Changing a minibinder against a SiaC family protein

The target is a SiaC family regulatory phosphoprotein domain-containing protein from Bacteroidota, possibly a single domain of it.

Target sequence: MEPLIIEATPKTPKVVFDPNENLYEISGRSLPENVVKTYDPVIKWIERNLAKAKGEIKFNFRMDYLNSASAKMISLILTKLEELYASGIKVNVNWFYNTDDDDIQSEGEIYQMLKKVPIKLVGVDDEEGEDDVL

Starting binder sequence: MDAVERLRELFKELFGVSDDKEELEKQEKEIDKAEKIIKDEKKRKEFLEFFIDLLEFVAKNVKSPEEKKKLAKLIADFFERKVKKIEEEEEKQ

Structure prediction before any mutation:
């Protein structure tokens, strides 16, 4: 599988999907003016590549901010991971949140309860930047 | 049906059965506030529809009345916090 690397902008997240490490991460801020343009390549990559995965998928969300349109796309991505999980692929999702960010924490809690893919909530502090999962 | 009306219906459906009148009244006030403070119609619709989608999923797919109410309360609390955060940003102007 060819990796997907999208650099962050002030309004769009960084995306690093690394098949060699079996690690898939979306991080940063997401408030794009055109949410479909931002997320279409991400969703298409997942559809084309992760259905063929033969090992465990470790999928990380490290969001600093999500507008409502972006949150819908994240929910769609989680639904794709849910489908993979239901098919018998080992999928583990980590949802990272800054411990003083109630919004990101709450969004993760909602997804943890609603989605049928395993989602682990990982609280991090600003001073520790690097979390325990790294 | 517009997003405001649909969101009111969903809160009423999910809280009204339990006689949680105070929670329902609180959420109706939060919907009114969101409509007032989110001036951009497209952004307001996107905001409200996100919560509509979550609540619709709960209403359709969660079978236990107890779990349904618990999730609806979690979503309602999240909605309230997002509205408060938007309001605080407007006050900084």

Every structure and binding effect described here is a computational prediction, not a measurement.

The first mutant carries V58→L in the binder's helix 3, and as far as predicted binding goes, the change is neutral. V58 only grazes target L114, whereas the longer leucine rests against it. The extra contact brings no clear gain, so the starting design remains the template.

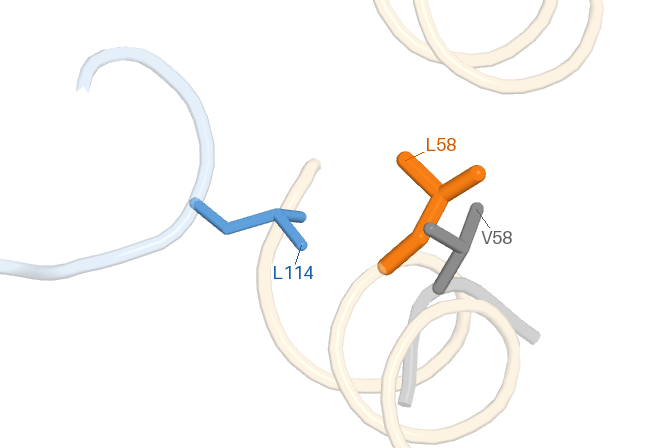
V58→L beside target L114, with the old side chain in gray, the new one in orange and target residues in blue. The close-ups each come from a single predicted structure, whose polar contacts are dashed; the text counts only contacts that most of the models share.

The E67→F mutant, changed in helix 4, is computed to bind about as well as the template. The glutamate has no lasting contact with the target. The ring lies against target M113, and binder K85 picks up a salt bridge to target D101. Aromatic rings generally suit methionine, but the pairing seems to add little here, and E67 stays.

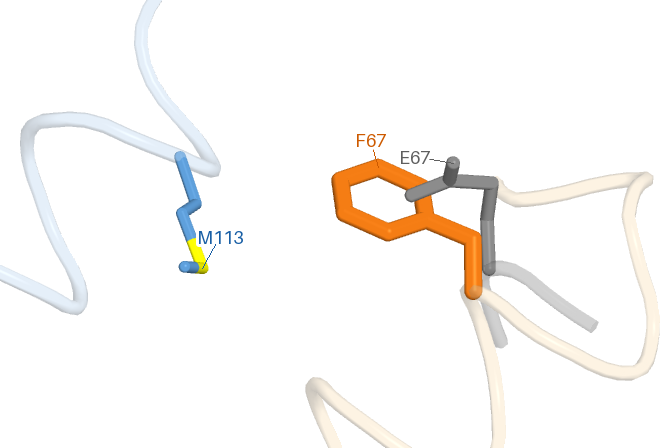
E67→F with target M113.

Carrying F50→Y, F78→Y and R81→I, the binder is predicted to bind better than the template. Both tyrosines keep much of the phenylalanines' packing and add hydrogen bonds: Y50, in helix 3, to target Y111, and Y78, in helix 4, to target E107. Further along helix 4, I81 trades the arginine's hydrogen bond to target S106 for packing against D102 and D103. Binder K85 gains salt bridges to target D101 and D102, while binder L54 loses target I110. Hydroxyls plausibly suit these polar neighbors, but no single change can be credited. This mutant becomes the template.

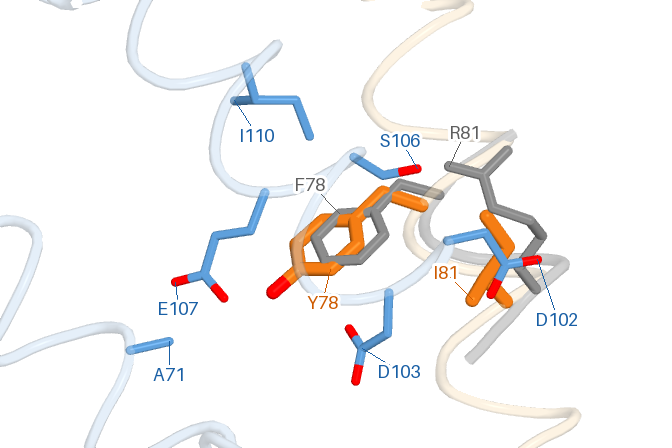
F78→Y and R81→I with target A71, D102, D103, S106, E107 and I110.

For modelled binding, the combination of N61→K and L71→A is beneficial. Position 61, in helix 3, makes no stable target contact as either residue. In helix 4, the alanine only brushes target M113 and L114, where the leucine sat firmly, and binder V58 now meets L114. A smaller side chain may let the helices settle differently, though the contacts do not really explain the gain. Both changes join the template.

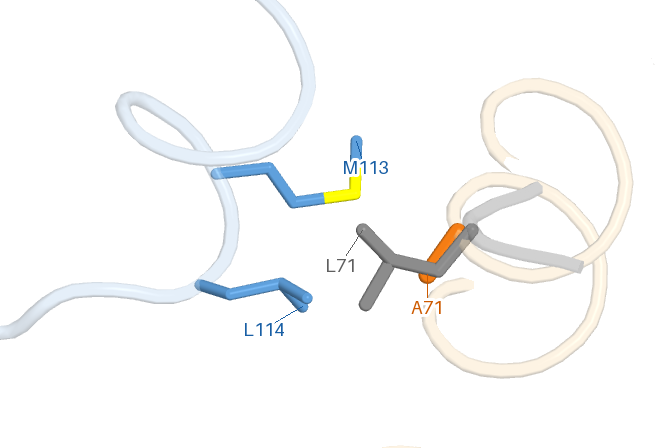
L71→A with target M113 and L114.

Set against the template, the mutant with E46→V and F47→Y is predicted to bind far worse. V46 packs against target A69, which the glutamate merely skims, and the helix 3 ring at 47 hardly reaches target S68 with or without a hydroxyl. Such small differences do not account for the drop. Neither change is kept.

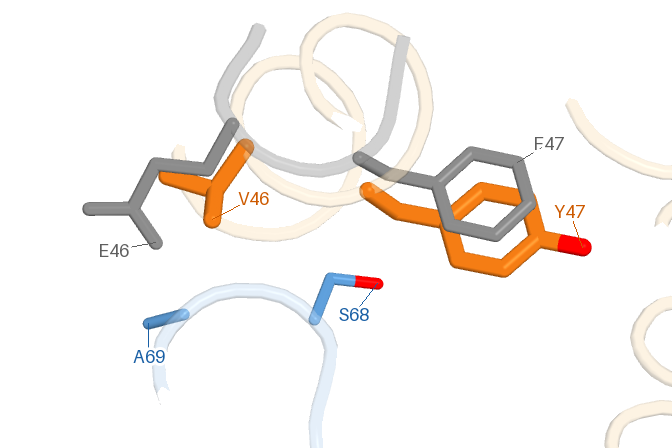
E46→V and F47→Y with target S68 and A69.

With F47→A alone, the binder is expected to bind far worse than the template. Both side chains only graze target S68, and there are even new contacts, from binder L54 to target I110 and from binder L74 to E109 and I110. Since the interface offers no explanation, the phenylalanine may be supporting the binder's own fold. F47 stays.

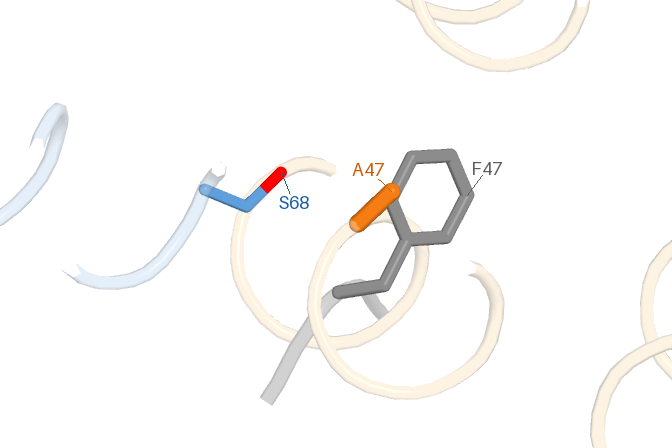
F47→A with target S68.

In terms of predicted binding, F57→E in helix 3 is beneficial. The glutamate packs against target L114, as the ring does, and adds a salt bridge to K115, although it also comes near the like charge of target E82. Binder K61 now forms a salt bridge with that E82 and a hydrogen bond to the backbone of L114. Binder L54 regains target I110, and binder K70 leaves M113. The likely advantage is that E57 and K61 together complement the target's mixed charges. This is the new template.

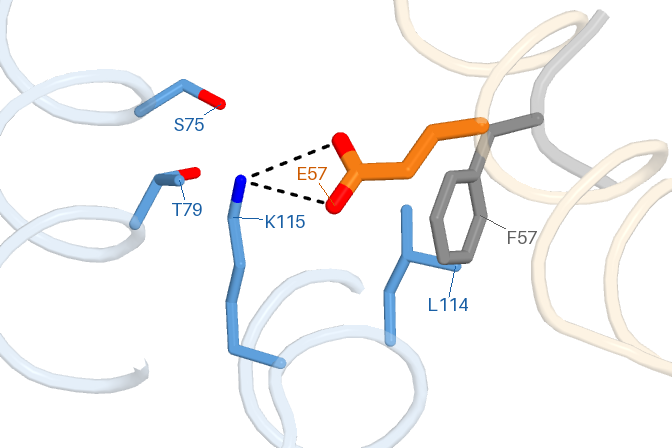
F57→E with target S75, T79, L114 and K115.

The mutant combining K61→Y, A71→V and I81→F has worse computed binding than the template. Y61 just brushes target K116, giving up the lysine's bonds to E82 and the L114 backbone. V71 adds target L114 to its M113 contact, and F81 covers D102 and D103 as the isoleucine does. Binder V58 loses target L114, and binder K82 its hydrogen bond to the L66 backbone. Losing K61's polar links is a plausible cause, though it is not isolated, and the template stands.

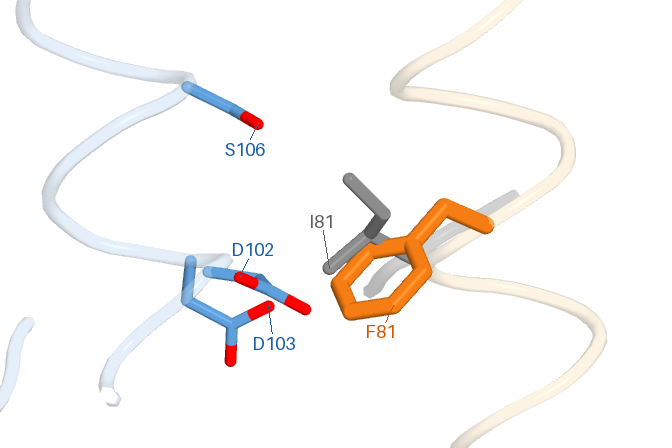
I81→F with target D102, D103 and S106.

Carrying A71→V, Y78→H and I81→Q, the binder is modelled as binding much like the template. V71 stays on target M113, and H78 preserves the tyrosine's packing and its hydrogen bond to E107. Q81 hydrogen bonds to target D103, S106 and the backbone of D102. However, binder K82 loses its bonds to target L66 and D103, and binder K85 its salt bridge to D101. Gains and losses may cancel, and the changes are not adopted.

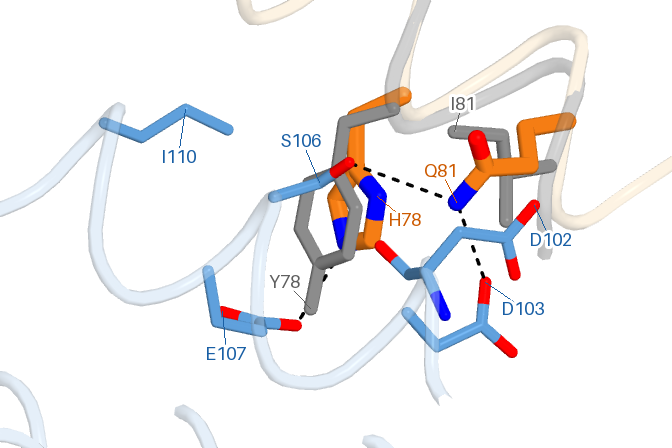
Y78→H and I81→Q with target D102, D103, S106, E107 and I110.

As far as predicted binding goes, K21→P with Y78→L is neutral. Position 21, in helix 2, has no steady contact with the target either way. L78 cannot hydrogen bond to target E107, but it still packs against S106, E107 and I110 and also reaches D103. Binder K82 forms a salt bridge with E107, perhaps standing in for the hydroxyl. The template is unchanged.

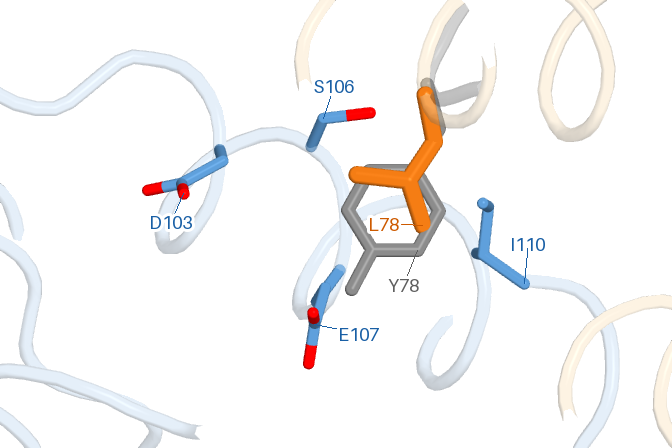
Y78→L with target D103, S106, E107 and I110.

Compared with the template, the F47→N and L74→V mutant is predicted to bind far worse. N47, like the phenylalanine, scarcely meets target S68. V74, in helix 4, keeps target M113 and adds I110, while binder K61 loses its hydrogen bond to the L114 backbone. The valine's share is unknown, but every replacement of F47 has come with a large drop, which fits a structural role. Both changes are set aside.

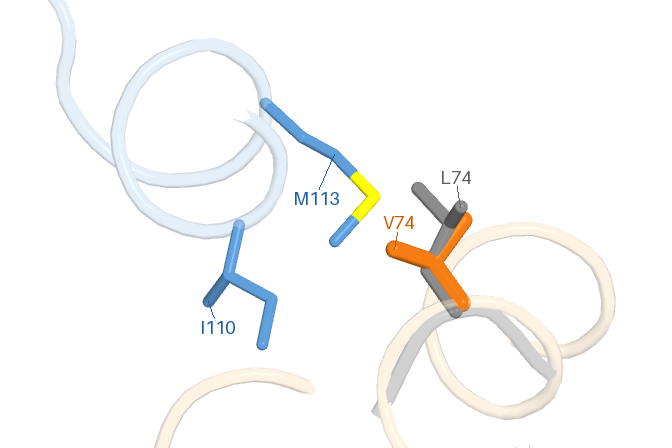
L74→V with target I110 and M113.

With D53→R in helix 3, the binder is expected to bind worse than the template. The aspartate forms a salt bridge with target K72. The arginine still lies against that lysine but puts one positive charge beside another. Exchanging attraction for repulsion probably explains the loss, and D53 stays.

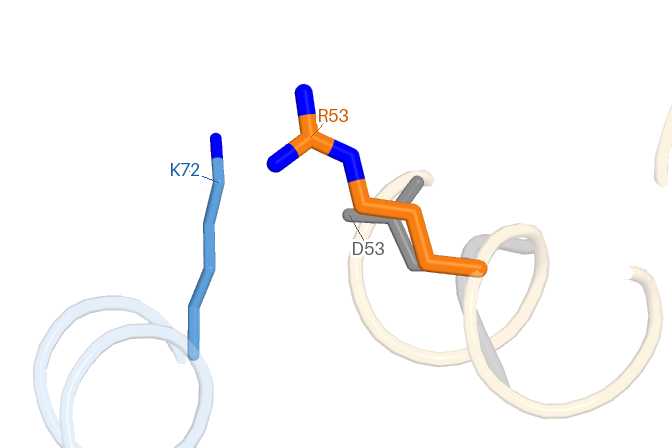
D53→R with target K72.

On its own, Y78→L is neutral for computed binding. Again the leucine gives up the hydrogen bond to target E107 while covering D103, S106, E107 and I110. Salt bridges appear from binder E49, K82 and K85 to target K72, E107 and D103, respectively. The position seems to need neither a ring nor a hydroxyl, provided the patch is covered. The template retains Y78.

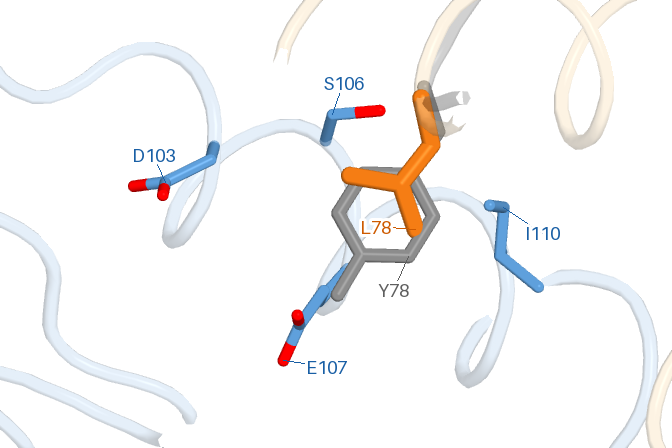
Y78→L with target D103, S106, E107 and I110.

The mutant with E46→R, E49→R and E57→R, all in helix 3, has far worse predicted binding than the template. R46 only skims target A69, and R49 loses the glutamate's faint contact with K72. R57 takes over the bonds to target E82 and the L114 backbone that binder K61 now loses, and it faces K115 with a like charge instead of a salt bridge. So much positive charge probably suits these target lysines poorly, though the changes cannot be separated. None is kept.

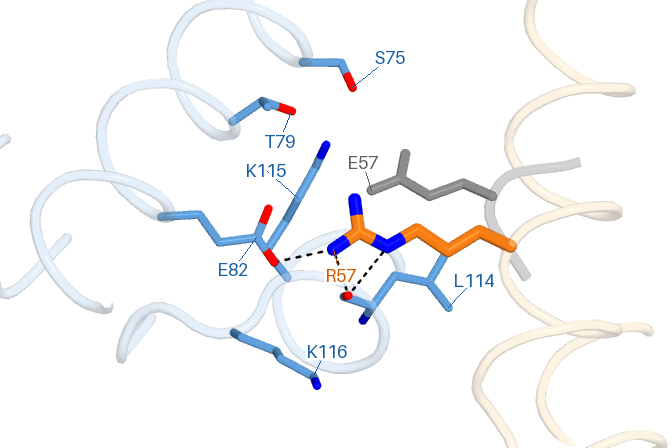
E57→R with target S75, T79, E82, L114, K115 and K116.

Carrying E46→Q, E57→D and K85→R, the binder is predicted to bind worse than the template. Q46 stays marginal to target S68 and A69. D57 keeps target L114 but loses the salt bridge to K115, while binder K61 loses target E82 and binder V58 loses L114. In helix 4, R85 pairs with target D101 but drops the lysine's contacts with D102 and D103. Charge is conserved at 57 and 85, so reach and shape may matter too. The template stands.

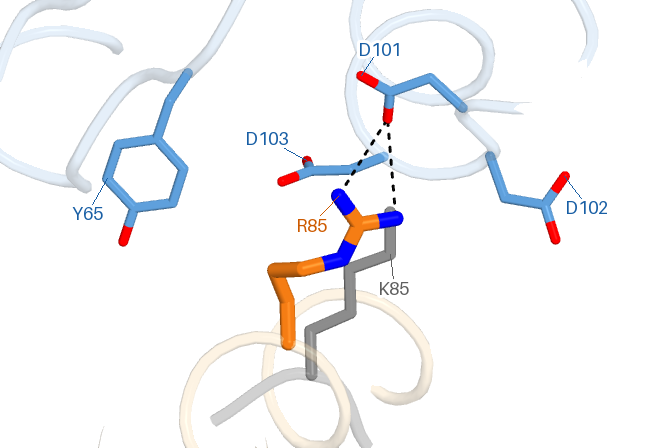
K85→R with target Y65, D101, D102 and D103.

For modelled binding, Y50→F with L54→M is detrimental. F50 still packs against target A71 and K72 but has no hydroxyl to bond with Y111. M54 contacts target I110 just as the leucine does. The missing hydrogen bond is the likelier cause, although a poorer fit of methionine cannot be excluded. Y50 and L54 stay.

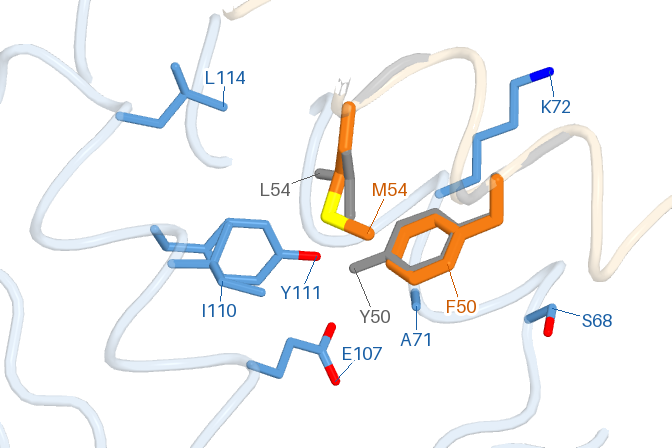
Y50→F and L54→M with target S68, A71, K72, E107, I110, Y111 and L114.

Against the template, the mutant with Y78→L and E91→K is computed to bind about equally. L78 again trades the hydrogen bond to target E107 for contact with D103, and binder K82 pairs with E107. Position 91, near the end of helix 4, makes no lasting target contact with either charge, which probably explains why the reversal adds nothing. Neither change is adopted.

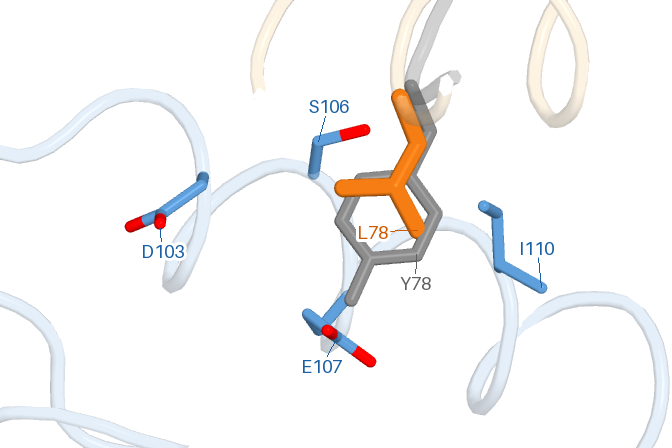
Y78→L with target D103, S106, E107 and I110.

The best design overall is therefore the template reached with F57→E. It carries F50→Y, F57→E, N61→K, L71→A, F78→Y and R81→I, has a confidently modelled interface, and is predicted to bind far better than the starting design.

Final binder sequence: MDAVERLRELFKELFGVSDDKEELEKQEKEIDKAEKIIKDEKKRKEFLEYFIDLLEEVAKKVKSPEEKKKAAKLIADYFEIKVKKIEEEEEKQ

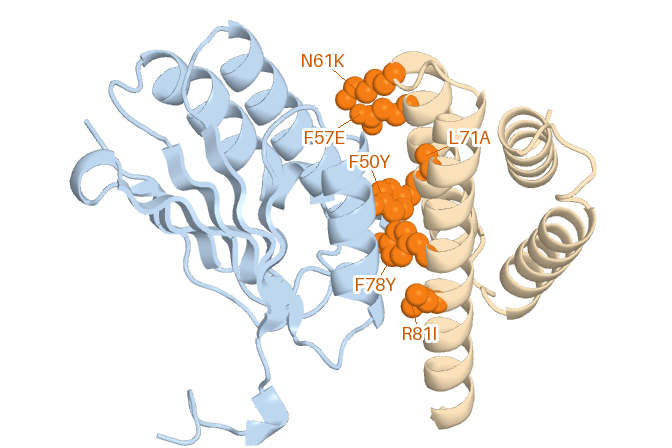
The whole final complex, with the target in pale blue, the binder in pale orange and the side chains that differ from the start as orange spheres.

Against this target, the predictions favor a nonpolar center bordered by matched charges. Binder L54 and I75 cover target I110, V58 covers L114, and A71 and L74 cover M113; extra nonpolar bulk at 58 or 67 brings no clear gain. Along helix 3, they favor a tyrosine at 50 to hydrogen bond with target Y111, an acid at 53 for K72, a glutamate at 57 for K115, and a lysine at 61 for E82 and the L114 backbone. Along helix 4, binder K82 and K85 complement the target's acidic D101 to D103 stretch. Position 78 needs to cover target S106, E107 and I110, which tyrosine, leucine and, alongside other changes, histidine all manage. Beside it, isoleucine or glutamine at 81 appears acceptable.

The predictions argue against a positive charge facing target K72 and, less directly because the changes came in groups, against shortening or reversing the charge of binder E57, replacing K61 or removing the Y50 hydroxyl. They also strongly favor keeping binder F47, even though it hardly contacts the target.